Researcher: The target is a DUF6884 domain-containing protein from Marinococcus, possibly just one domain of it. The site is a largely helical surface bordered by strands and loops, and the binder is a nanobody. Both chains are numbered sequentially, without an antibody scheme.

Target: MKQLAIIPCGAKKAWDADPGLGPLPVKHVYQSTFHQLCRAYAEAFTDQWTVLSGKHGFMYPQERIDANYDVTFGKKQREEVSTEFCLQQWQTKQMGEYDQYVVLLGRKFNPLIARLLPMERTVFPLRDYRGMGYMQQALKQAVGNNRPLPGHAQEQL

Starting nanobody: QVQLQESGGGLVQAGGSLRLSCAASGTIDDSYNVGWYRQAPGKERELVAGIFAMNFRIYADSVKGRFTISRDNAKNTVYLQMNSLKPEDTAVYYCAVKASNRRRRRGQWDYWGQGTQVTVSS

The two are predicted to dock like this:
């Protein structure tokens, strides 16, 4: 039984504070509070996580990003990856091997997620928390109490 | 096999300070999440403070601004500096650690200490 979490990037990146850093693994790139809380949740309650990046698509924690970027889904930016690129990553990054997908992205990503993931194996534990503050509080309480959110459903063997 | 031993608890007057220490019997480096929990009589164990990946710190709202978690990897030790103590802080305090990646054990801390009593008198 294997679970993959999909977590947000956030605008704040390590290169914003230190432009002289070279290439970094994804696990060291994103600095926002929401990303960090989602990461803490994913590491506590799932087997692996990726971000979903407007420039790089799905990226595992150990994969490397060479430089800073400012590309967000839905802004019609030239560097924005296509849906087809993200779908291809499923095969090239073996994303289909998981039994459940745990999406911790904001609501604006729901239409994109519906095109990319097998929705019958996908849960949205943050769906009922209306607003960034409520989502962050829910994540903090879940991690602190060592209990997954109600919408996560415990995985059976 | 990591054993954790808390120290530094005791009796203190309200407004006072204590520093808790958690010594690990094996190496605990930045690949470990570390935390302090507390359990008051009749209550569930709650996270007080934790250090997660990239030194991301989480504090319970009830202690924010008063408590500071830190770690010294060279000494395999985690600390909790507790300032401006209140009677509500009275509890048994537990240290816990967990490897931060590639674990298949969900929702569990790998190792726990035996606990140290903190009592804050009014």
């Amino acid at each position: 039984m294997k679970q993959l979490a999909i977590i947000p990037c956030g605008a704040k990146k390590a290169w914003d504070a230190d432009p002289g850093l070279g290439p970094l693994p994804v696990k060291h790139v994103y600095q926002s509070t929401f990303h960090q809380l989602c990461r803490a949740y994913a590491e506590a309650f799932t087997d692996q996580w990726t971000v979903l990046s407007g420039k790089h698509g799905f990226m595992y924690p150990q994969e490397r990003i060479d430089a800073n970027y400012d590309v967000t889904f839905g802004k019609k930016q030239r560097e924005e990856v296509s849906t087809e690129f993200c779908l291809q990553q499923w095969q090239t990054k073996q994303m289909g091997e998981y039994d459940q997908y745990v999406v911790l992205l904001g609501r604006k990503f729901n239409p994109l997620i519906a095109r990319l993931l097998p929705m019958e194996r996908t849960v949205f534990p943050l769906r009922d928390y209306r607003g960034m503050g409520y989502m962050q509080q829910a994540l903090k309480q879940a991690v602190g109490n060592n209990r997954p959110l109600p919408g996560h459903a415990q995985e059976q063997l | 096999q990591v054993q954790l031993q808390e120290s530094g608890g005791g009796l203190v007057q309200a407004g006072g300070s204590l520093r808790l220490s958690c010594a690990a019997s094996g190496t605990i480096d930045d690949s470990y999440n570390v935390g302090w929990y507390r359990q008051a009589p009749g209550k569930e164990r709650e996270l007080v403070a934790g250090i997660f990946a990239m030194n991301f710190r989480i504090y319970a709202d009830s202690v924010k601004g008063r408590f500071t978690i830190s770690r010294d990897n060279a000494k395999n030790t985690v600390y909790l500096q507790m300032n401006s103590l209140k009677p509500e802080d009275t509890a048994v305090y537990y240290c816990a650690v967990k490897a931060s990646n590639r674990r298949r054990r969900r929702g569990q801390w790998d190792y726990w200490g035996q606990g140290t009593q903190v009592t804050v008198s009014s």

Modeller: Every structure and binding outcome discussed here comes from computational prediction, not from measurement.

Researcher: What happens with I58L in CDR2 and N101L in CDR3?

Modeller: Predicted affinity increases, and this variant becomes the working design. The starting nanobody has no reliable placement on the target. Now its Leu58 rests against target Leu37 and Lys140, and its Leu101 against target Glu43. Even charged side chains have carbon stretches that a leucine can cover, though either substitution could account for the gain.

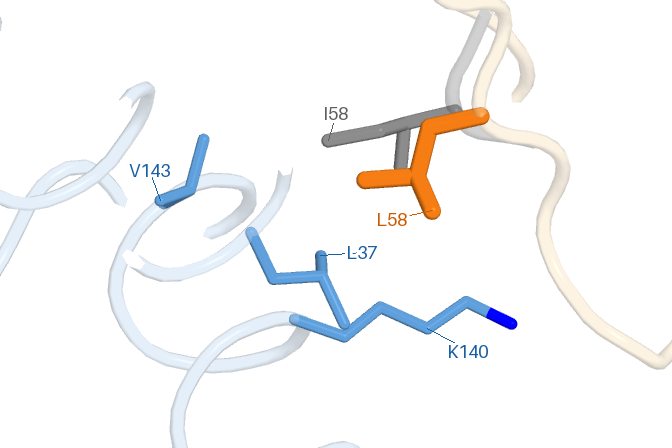
I58L near target Leu37, Lys140 and Val143, with the old side chain in gray, the new one in orange and target residues in blue. Here and below, any dashes link polar atoms that lie close in one sampled model; a bond that most other predictions lack is treated as absent in the text.

Researcher: And K98R with R106P, both in CDR3?

Modeller: Predicted binding is weaker, and the pose becomes uncertain. In the working design, binder Lys98 only grazes target Glu43. Binder Arg106, however, forms a salt bridge with target Asp47, hydrogen-bonds to the backbone of Met1 and Phe45, and lies against Phe45 and Thr46. Proline offers neither the charge nor the hydrogen-bond donors, which may explain the loss.

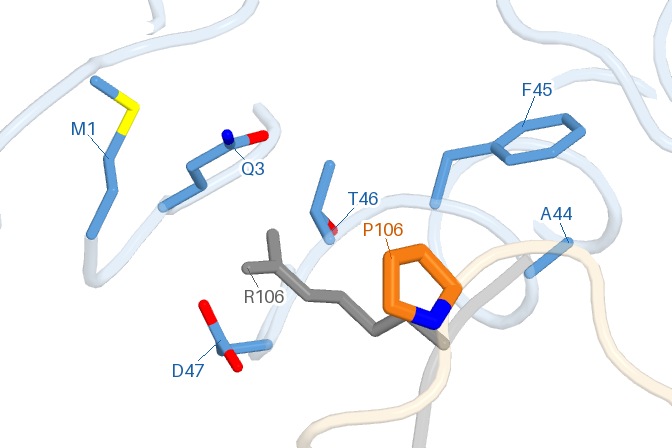
R106P with target Met1, Gln3 and Ala44 through Asp47.

Researcher: What about leucines in both loops, F56L and G107L?

Modeller: Predicted affinity falls sharply, with no dependable pose. Binder Phe56 ordinarily covers target Thr33, Gln36 and Leu37, while the backbone of binder Gly107 hydrogen-bonds to target Asn146 and the Ala44 backbone. Removing a broad ring could hurt, as could adding bulk where the backbones meet.

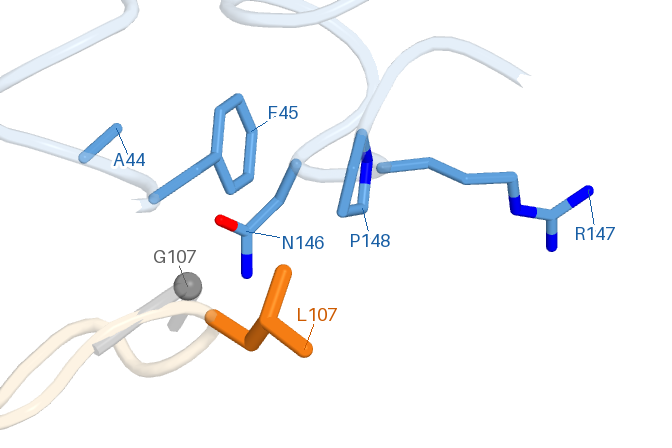
G107L beside target Ala44, Phe45, Asn146, Arg147 and Pro148.

Researcher: How does L58I with L101K fare?

Modeller: It scores far below the working design and cannot be placed reliably. It gives up the leucines that meet target Leu37, Lys140 and Glu43. Lysine might seem a natural partner for that glutamate, but any attraction is evidently not enough alongside the return to isoleucine.

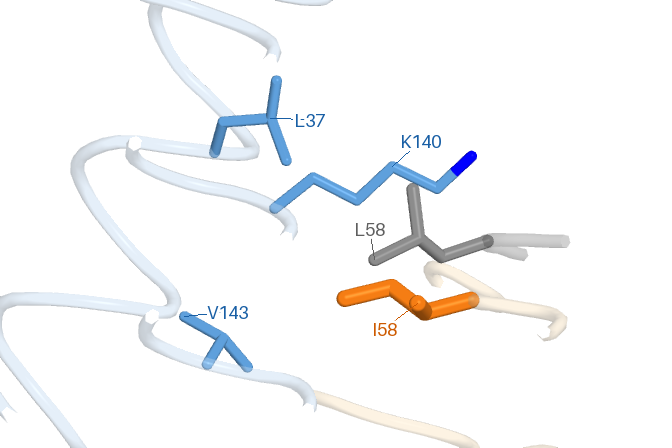
L58I among target Leu37, Lys140 and Val143.

Researcher: And the CDR3 pair L101T and W109F?

Modeller: Predicted affinity is essentially unchanged, so the working design stays. Binder Thr101 loses the leucine's contact with target Glu43, and neither aromatic residue at binder position 109 engages the target consistently. A salt bridge from binder Asp61 to target Lys140 also disappears. The contacts do not explain why these losses cost so little.

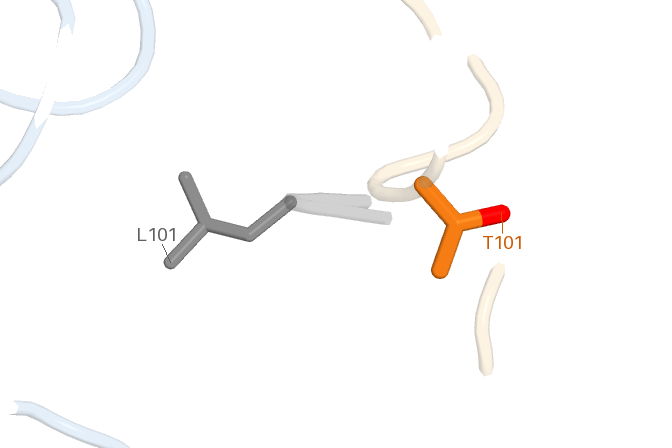
L101T, with the old binder laid onto the new pose and no target residue close enough to draw.

Researcher: What comes of A53S and M54G in CDR2, together with S100I and Q108E in CDR3?

Modeller: The calculation favors this variant, and all four substitutions carry forward. Binder Ala53 simply leans on target Arg39, whereas Ser53 hydrogen-bonds to it through both backbone and hydroxyl, and also bonds to target Glu43. Binder Ile100 settles against Glu43, where serine has no lasting contact. Binder Gly54 gives up the methionine's contact with target His28 and just brushes Arg39, while binder Glu108, like the glutamine, skims target Asn146. The new hydrogen bonds and nonpolar contact plausibly help, but no substitution is isolated.

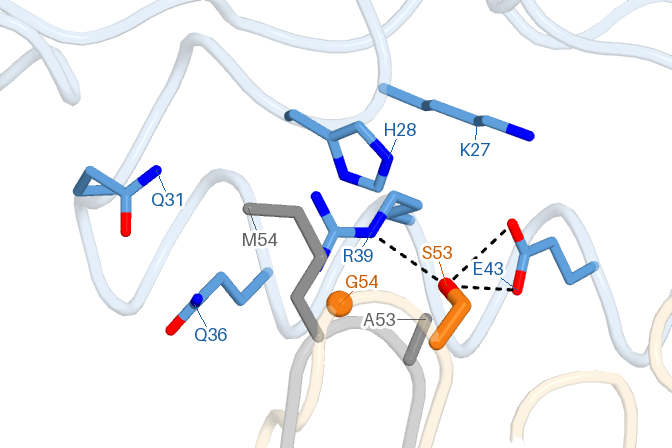
M54G and A53S with target Lys27, His28, Gln31, Gln36, Arg39 and Glu43.

Researcher: Suppose two of those side chains grow, with S53T and I100F?

Modeller: Predicted affinity decreases. Binder Thr53 keeps the backbone bond to target Arg39 and the bond to Glu43, and reaches Lys27, but loses the side-chain bond to Arg39. Binder Phe100 spreads over target Glu43, Gln48 and Trp49. The nanobody shifts, and its Leu47 and Lys98 gain hydrogen bonds to the target backbone at Gly144 and Ala44, respectively. Added contacts need not mean a better fit.

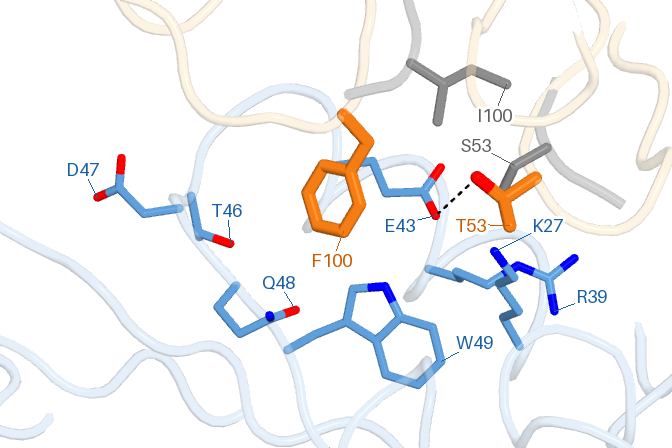
S53T and I100F near target Lys27, Arg39, Glu43, Gln48 and Trp49.

Researcher: What about F56L, R104Y, R105Y and G107N together?

Modeller: That scores about level with the working design and is not kept. Binder Leu56 still meets target Gln36 and Leu37, and binder positions 104 and 105 make no stable contact before or after. Binder Asn107 loses the glycine's backbone bonds and only brushes target Asn146, Arg147 and Pro148.

The pose also moves. Binder Phe52 leaves target Ala40, and binder Ser53 loses its bonds to target Arg39. In exchange, binder Leu58 reaches target Val143, and binder Lys98 bonds to target Asn146 and the Ala44 backbone. Gains and losses may cancel.

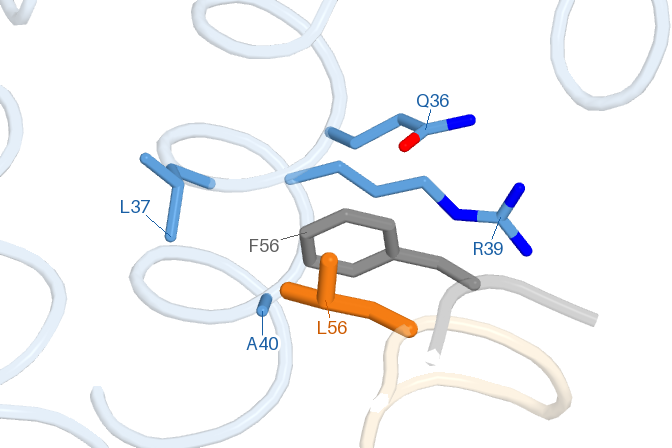
F56L with target Gln36, Leu37, Arg39 and Ala40.

Researcher: How does L58I do when paired with G107L?

Modeller: Predicted binding is much weaker. Binder Ile58 retains target Leu37 but loses Lys140, perhaps because isoleucine branches closer to the backbone. Binder Leu107 contacts target Phe45 and Pro148 and keeps the Asn146 bond, yet loses the backbone pairing with Ala44. The backbone bond from binder Ser53 to target Arg39 goes too. The added nonpolar contact apparently cannot compensate.

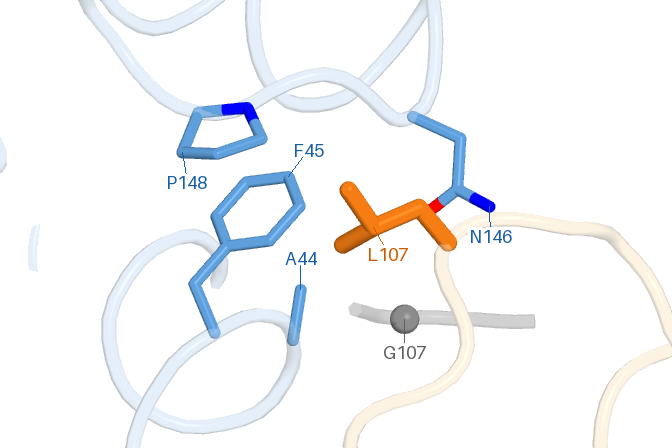
G107L near target Ala44, Phe45, Asn146 and Pro148.

Researcher: And S53R alone?

Modeller: It is strongly disfavored by the calculation, and no clear binding mode emerges. Binder Ser53 bridges target Arg39 and Glu43 with a small hydroxyl. Arginine could in principle pair with the glutamate, but it is probably too long for this spot and brings positive charge close to Arg39.

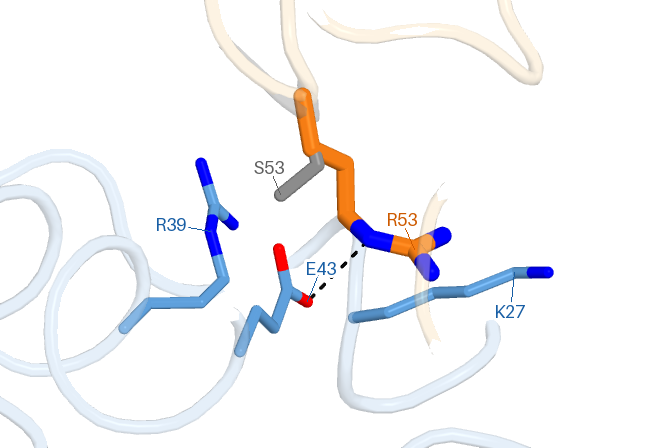
S53R beside target Lys27, Arg39 and Glu43.

Researcher: What does S53I with F56L give?

Modeller: A large fall in predicted affinity, again without a trustworthy pose. Isoleucine has no hydroxyl for target Arg39 and Glu43, and leucine offers Gln36 and Leu37 less surface than phenylalanine does. Either change could contribute.

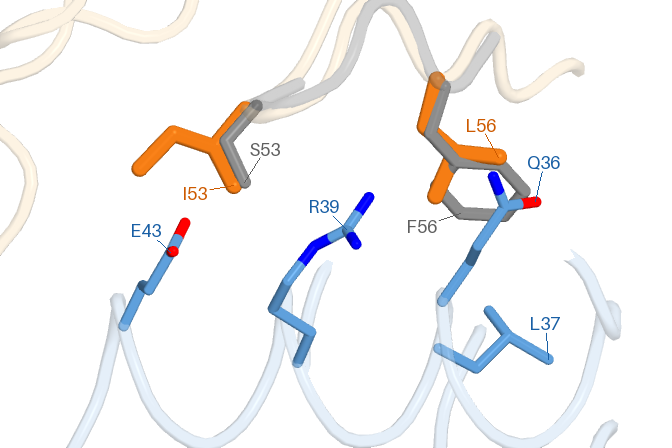
S53I and F56L laid onto the earlier design's pose, with target Gln36, Leu37, Arg39 and Glu43.

Researcher: And S53T with L58K?

Modeller: This variant scores far below the working design, and its placement is unresolved. Threonine keeps a hydroxyl, but its extra methyl may crowd the approach to target Arg39 and Glu43. Lysine puts a positive charge where binder Leu58 meets target Leu37 and Lys140, a likely mismatch with both.

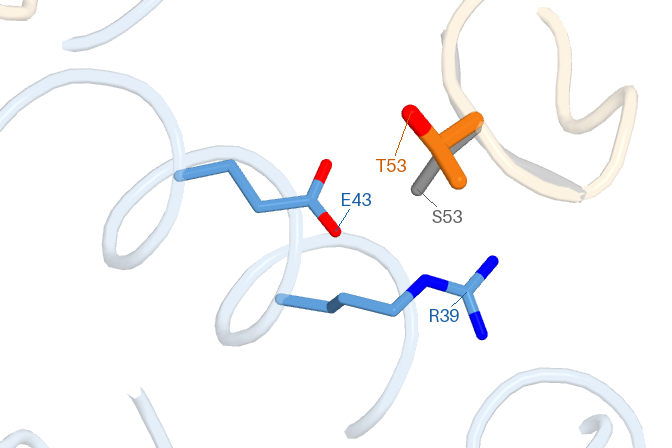
S53T laid onto the earlier design's pose, with target Arg39 and Glu43.

Researcher: What does K98R do by itself?

Modeller: Predicted affinity rises, and the substitution joins the working design. Binder Lys98 hardly reaches target Glu43 and Ala44, whereas Arg98 lies against Ala44 and hydrogen-bonds to Asn146. Binder Arg103 also gains a bond to the backbone of target Thr46. Arginine's longer reach and flat, donor-rich tip seem to suit this spot. That points to R106P as the liability in the earlier pairing, although the surrounding sequence differs.

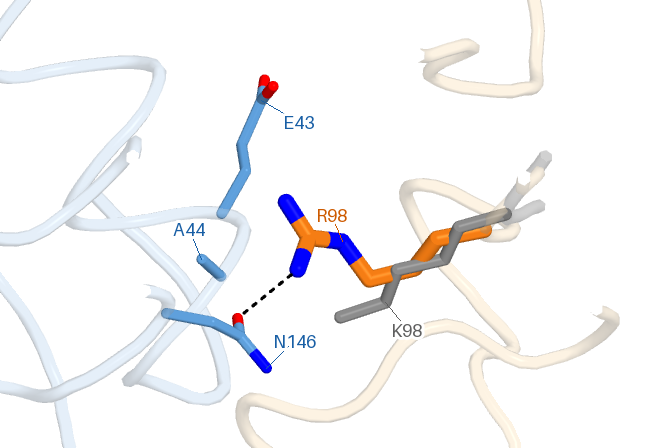
K98R with target Glu43, Ala44 and Asn146.

Researcher: How about F52Y in CDR2?

Modeller: Predicted binding is about the same, so binder Phe52 stays. Both rings sit against target Ala40 and Val143. The ring appears to serve this nonpolar patch, with no evident benefit from a hydroxyl.

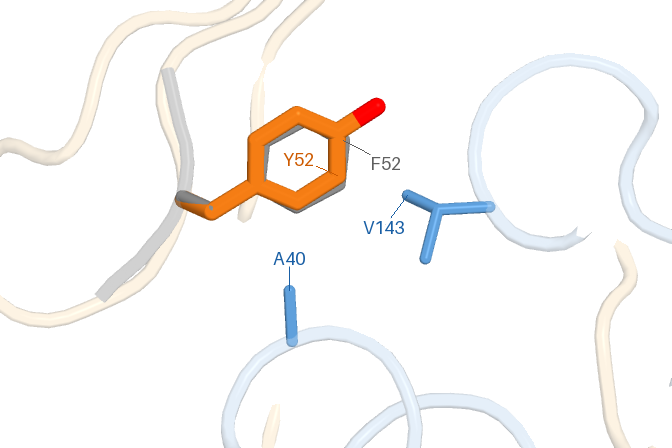
F52Y beside target Ala40 and Val143.

Researcher: And F56L on its own?

Modeller: Predicted affinity decreases greatly. Binder Leu56 still touches target Gln36 and Leu37, but binder Ser53 loses a hydrogen bond to target Arg39, and binder Arg106 loses contact with target Gln3. The ring may help seat the wider interface in this pose. The earlier level result with F56L involves other substitutions and a shifted pose, which may mask its cost.

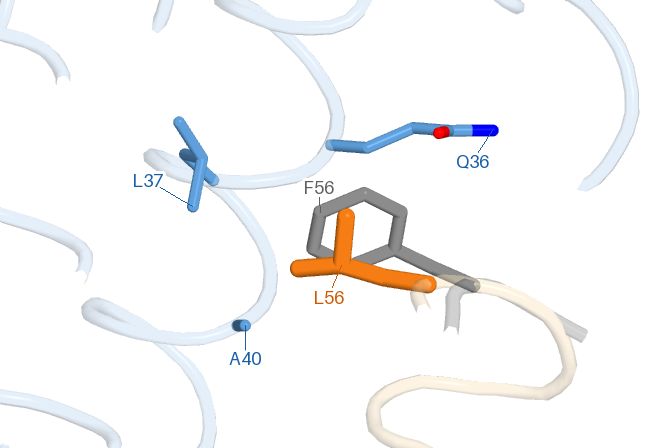
F56L near target Gln36, Leu37 and Ala40.

Researcher: What follows from N33D in CDR1 and A99R in CDR3?

Modeller: Predicted binding is stronger, and both enter the working design. The contacts offer little explanation. Neither original residue holds onto the target, nor does binder Arg99, and binder Asp33 sits near target Glu43, a normally repulsive pairing. Binder Ser53 does gain close contact with target Arg39, so an indirect effect on loop shape is possible.

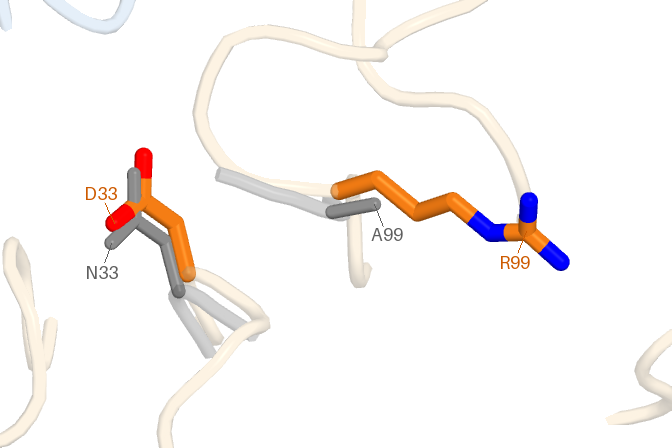
N33D and A99R, with no target residue close enough to draw.

Researcher: What about F52L with R106K?

Modeller: The calculation heavily disfavors them. Binder Leu52 scarcely reaches target Ala40 and Val143, which the ring covers. Binder Lys106 keeps the salt bridge to target Asp47, the bond to the Met1 backbone and the Phe45 contact, while trading Gln3 for Thr46. Hydrogen bonds also vanish from binder Arg98 to target Asn146 and from binder Arg103 to the target's Ala44 backbone. Preserving hydrophobicity and charge seems insufficient when shape changes.

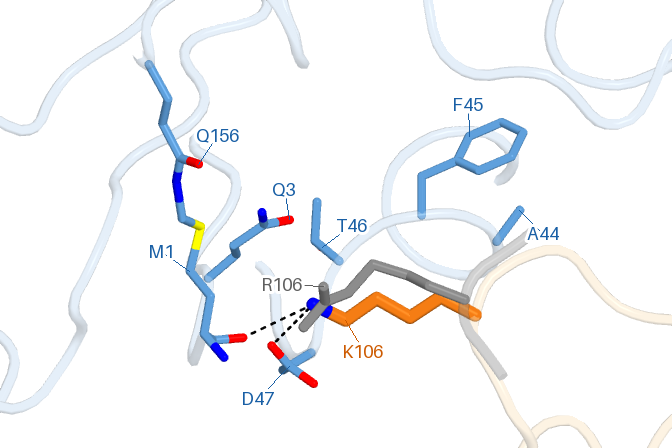
R106K with target Met1, Gln3, Ala44 through Asp47, and Gln156.

Researcher: And F56Y with L101D?

Modeller: Predicted affinity falls steeply. Binder Tyr56 maintains contact with target Gln36 and Leu37, but binder Asp101 loses the leucine's hold on target Glu43, Asp47 and Gln48, plausibly through repulsion by that acidic patch. Binder Tyr59 and Arg103 lose hydrogen bonds to target Lys140 and Ala44, respectively, and binder Asp33 no longer sits near Glu43. The aspartate is the likelier cause, though the tyrosine cannot be cleared.

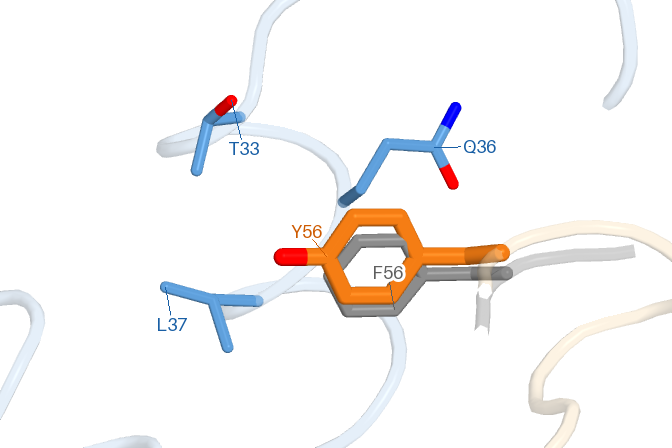
F56Y beside target Thr33, Gln36 and Leu37.

Researcher: Which design comes out best overall?

Modeller: The one carrying N33D, A53S, M54G, I58L, K98R, A99R, S100I, N101L and Q108E. It scores far above the start, and its interface is predicted with confidence.

Final nanobody: QVQLQESGGGLVQAGGSLRLSCAASGTIDDSYDVGWYRQAPGKERELVAGIFSGNFRLYADSVKGRFTISRDNAKNTVYLQMNSLKPEDTAVYYCAVRRILRRRRRGEWDYWGQGTQVTVSS

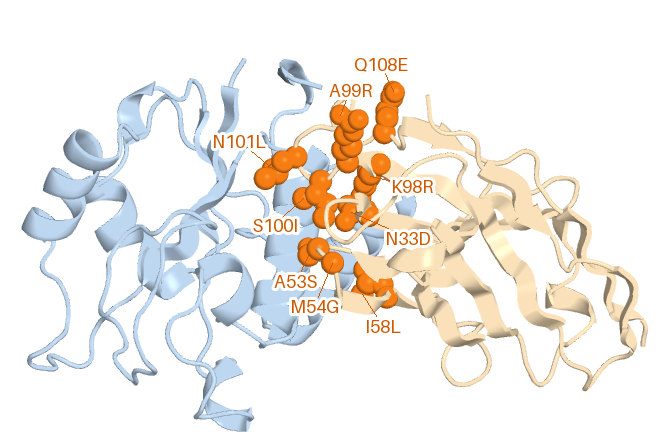
The whole final complex, with the target pale blue, the binder pale orange and side chains that differ from the start as orange spheres.

Researcher: So what does this target want from a binder?

Modeller: In CDR2, the predictions favor an aromatic ring at 52 over target Ala40 and Val143, phenylalanine at 56 against target Gln36 and Leu37, and leucine at 58 against target Leu37, Lys140 and Val143. Position 53 does best with a small serine beside target Arg39 and Glu43. Nearby, binder Tyr59 and Asp61 hold target Lys140, while framework Tyr37 and Leu47 meet target Gly144.

In CDR3, they favor arginine at 98 for target Ala44 and Asn146. The best design also keeps Arg103 bonding to the target backbone, Arg106 pairing with target Asp47, and Gly107 lying backbone to backbone with target Ala44. Its aliphatic Ile100 and Leu101 cover target Glu43, although a variant with threonine at 101 holds level.

The calculations argue against larger residues at binder position 53 and against losing the ring at 56. Variants with leucine at 52 or 107, isoleucine or lysine at 58, a charge at 101, or a replacement for Arg106 are also disfavored, though that evidence comes only from combined substitutions.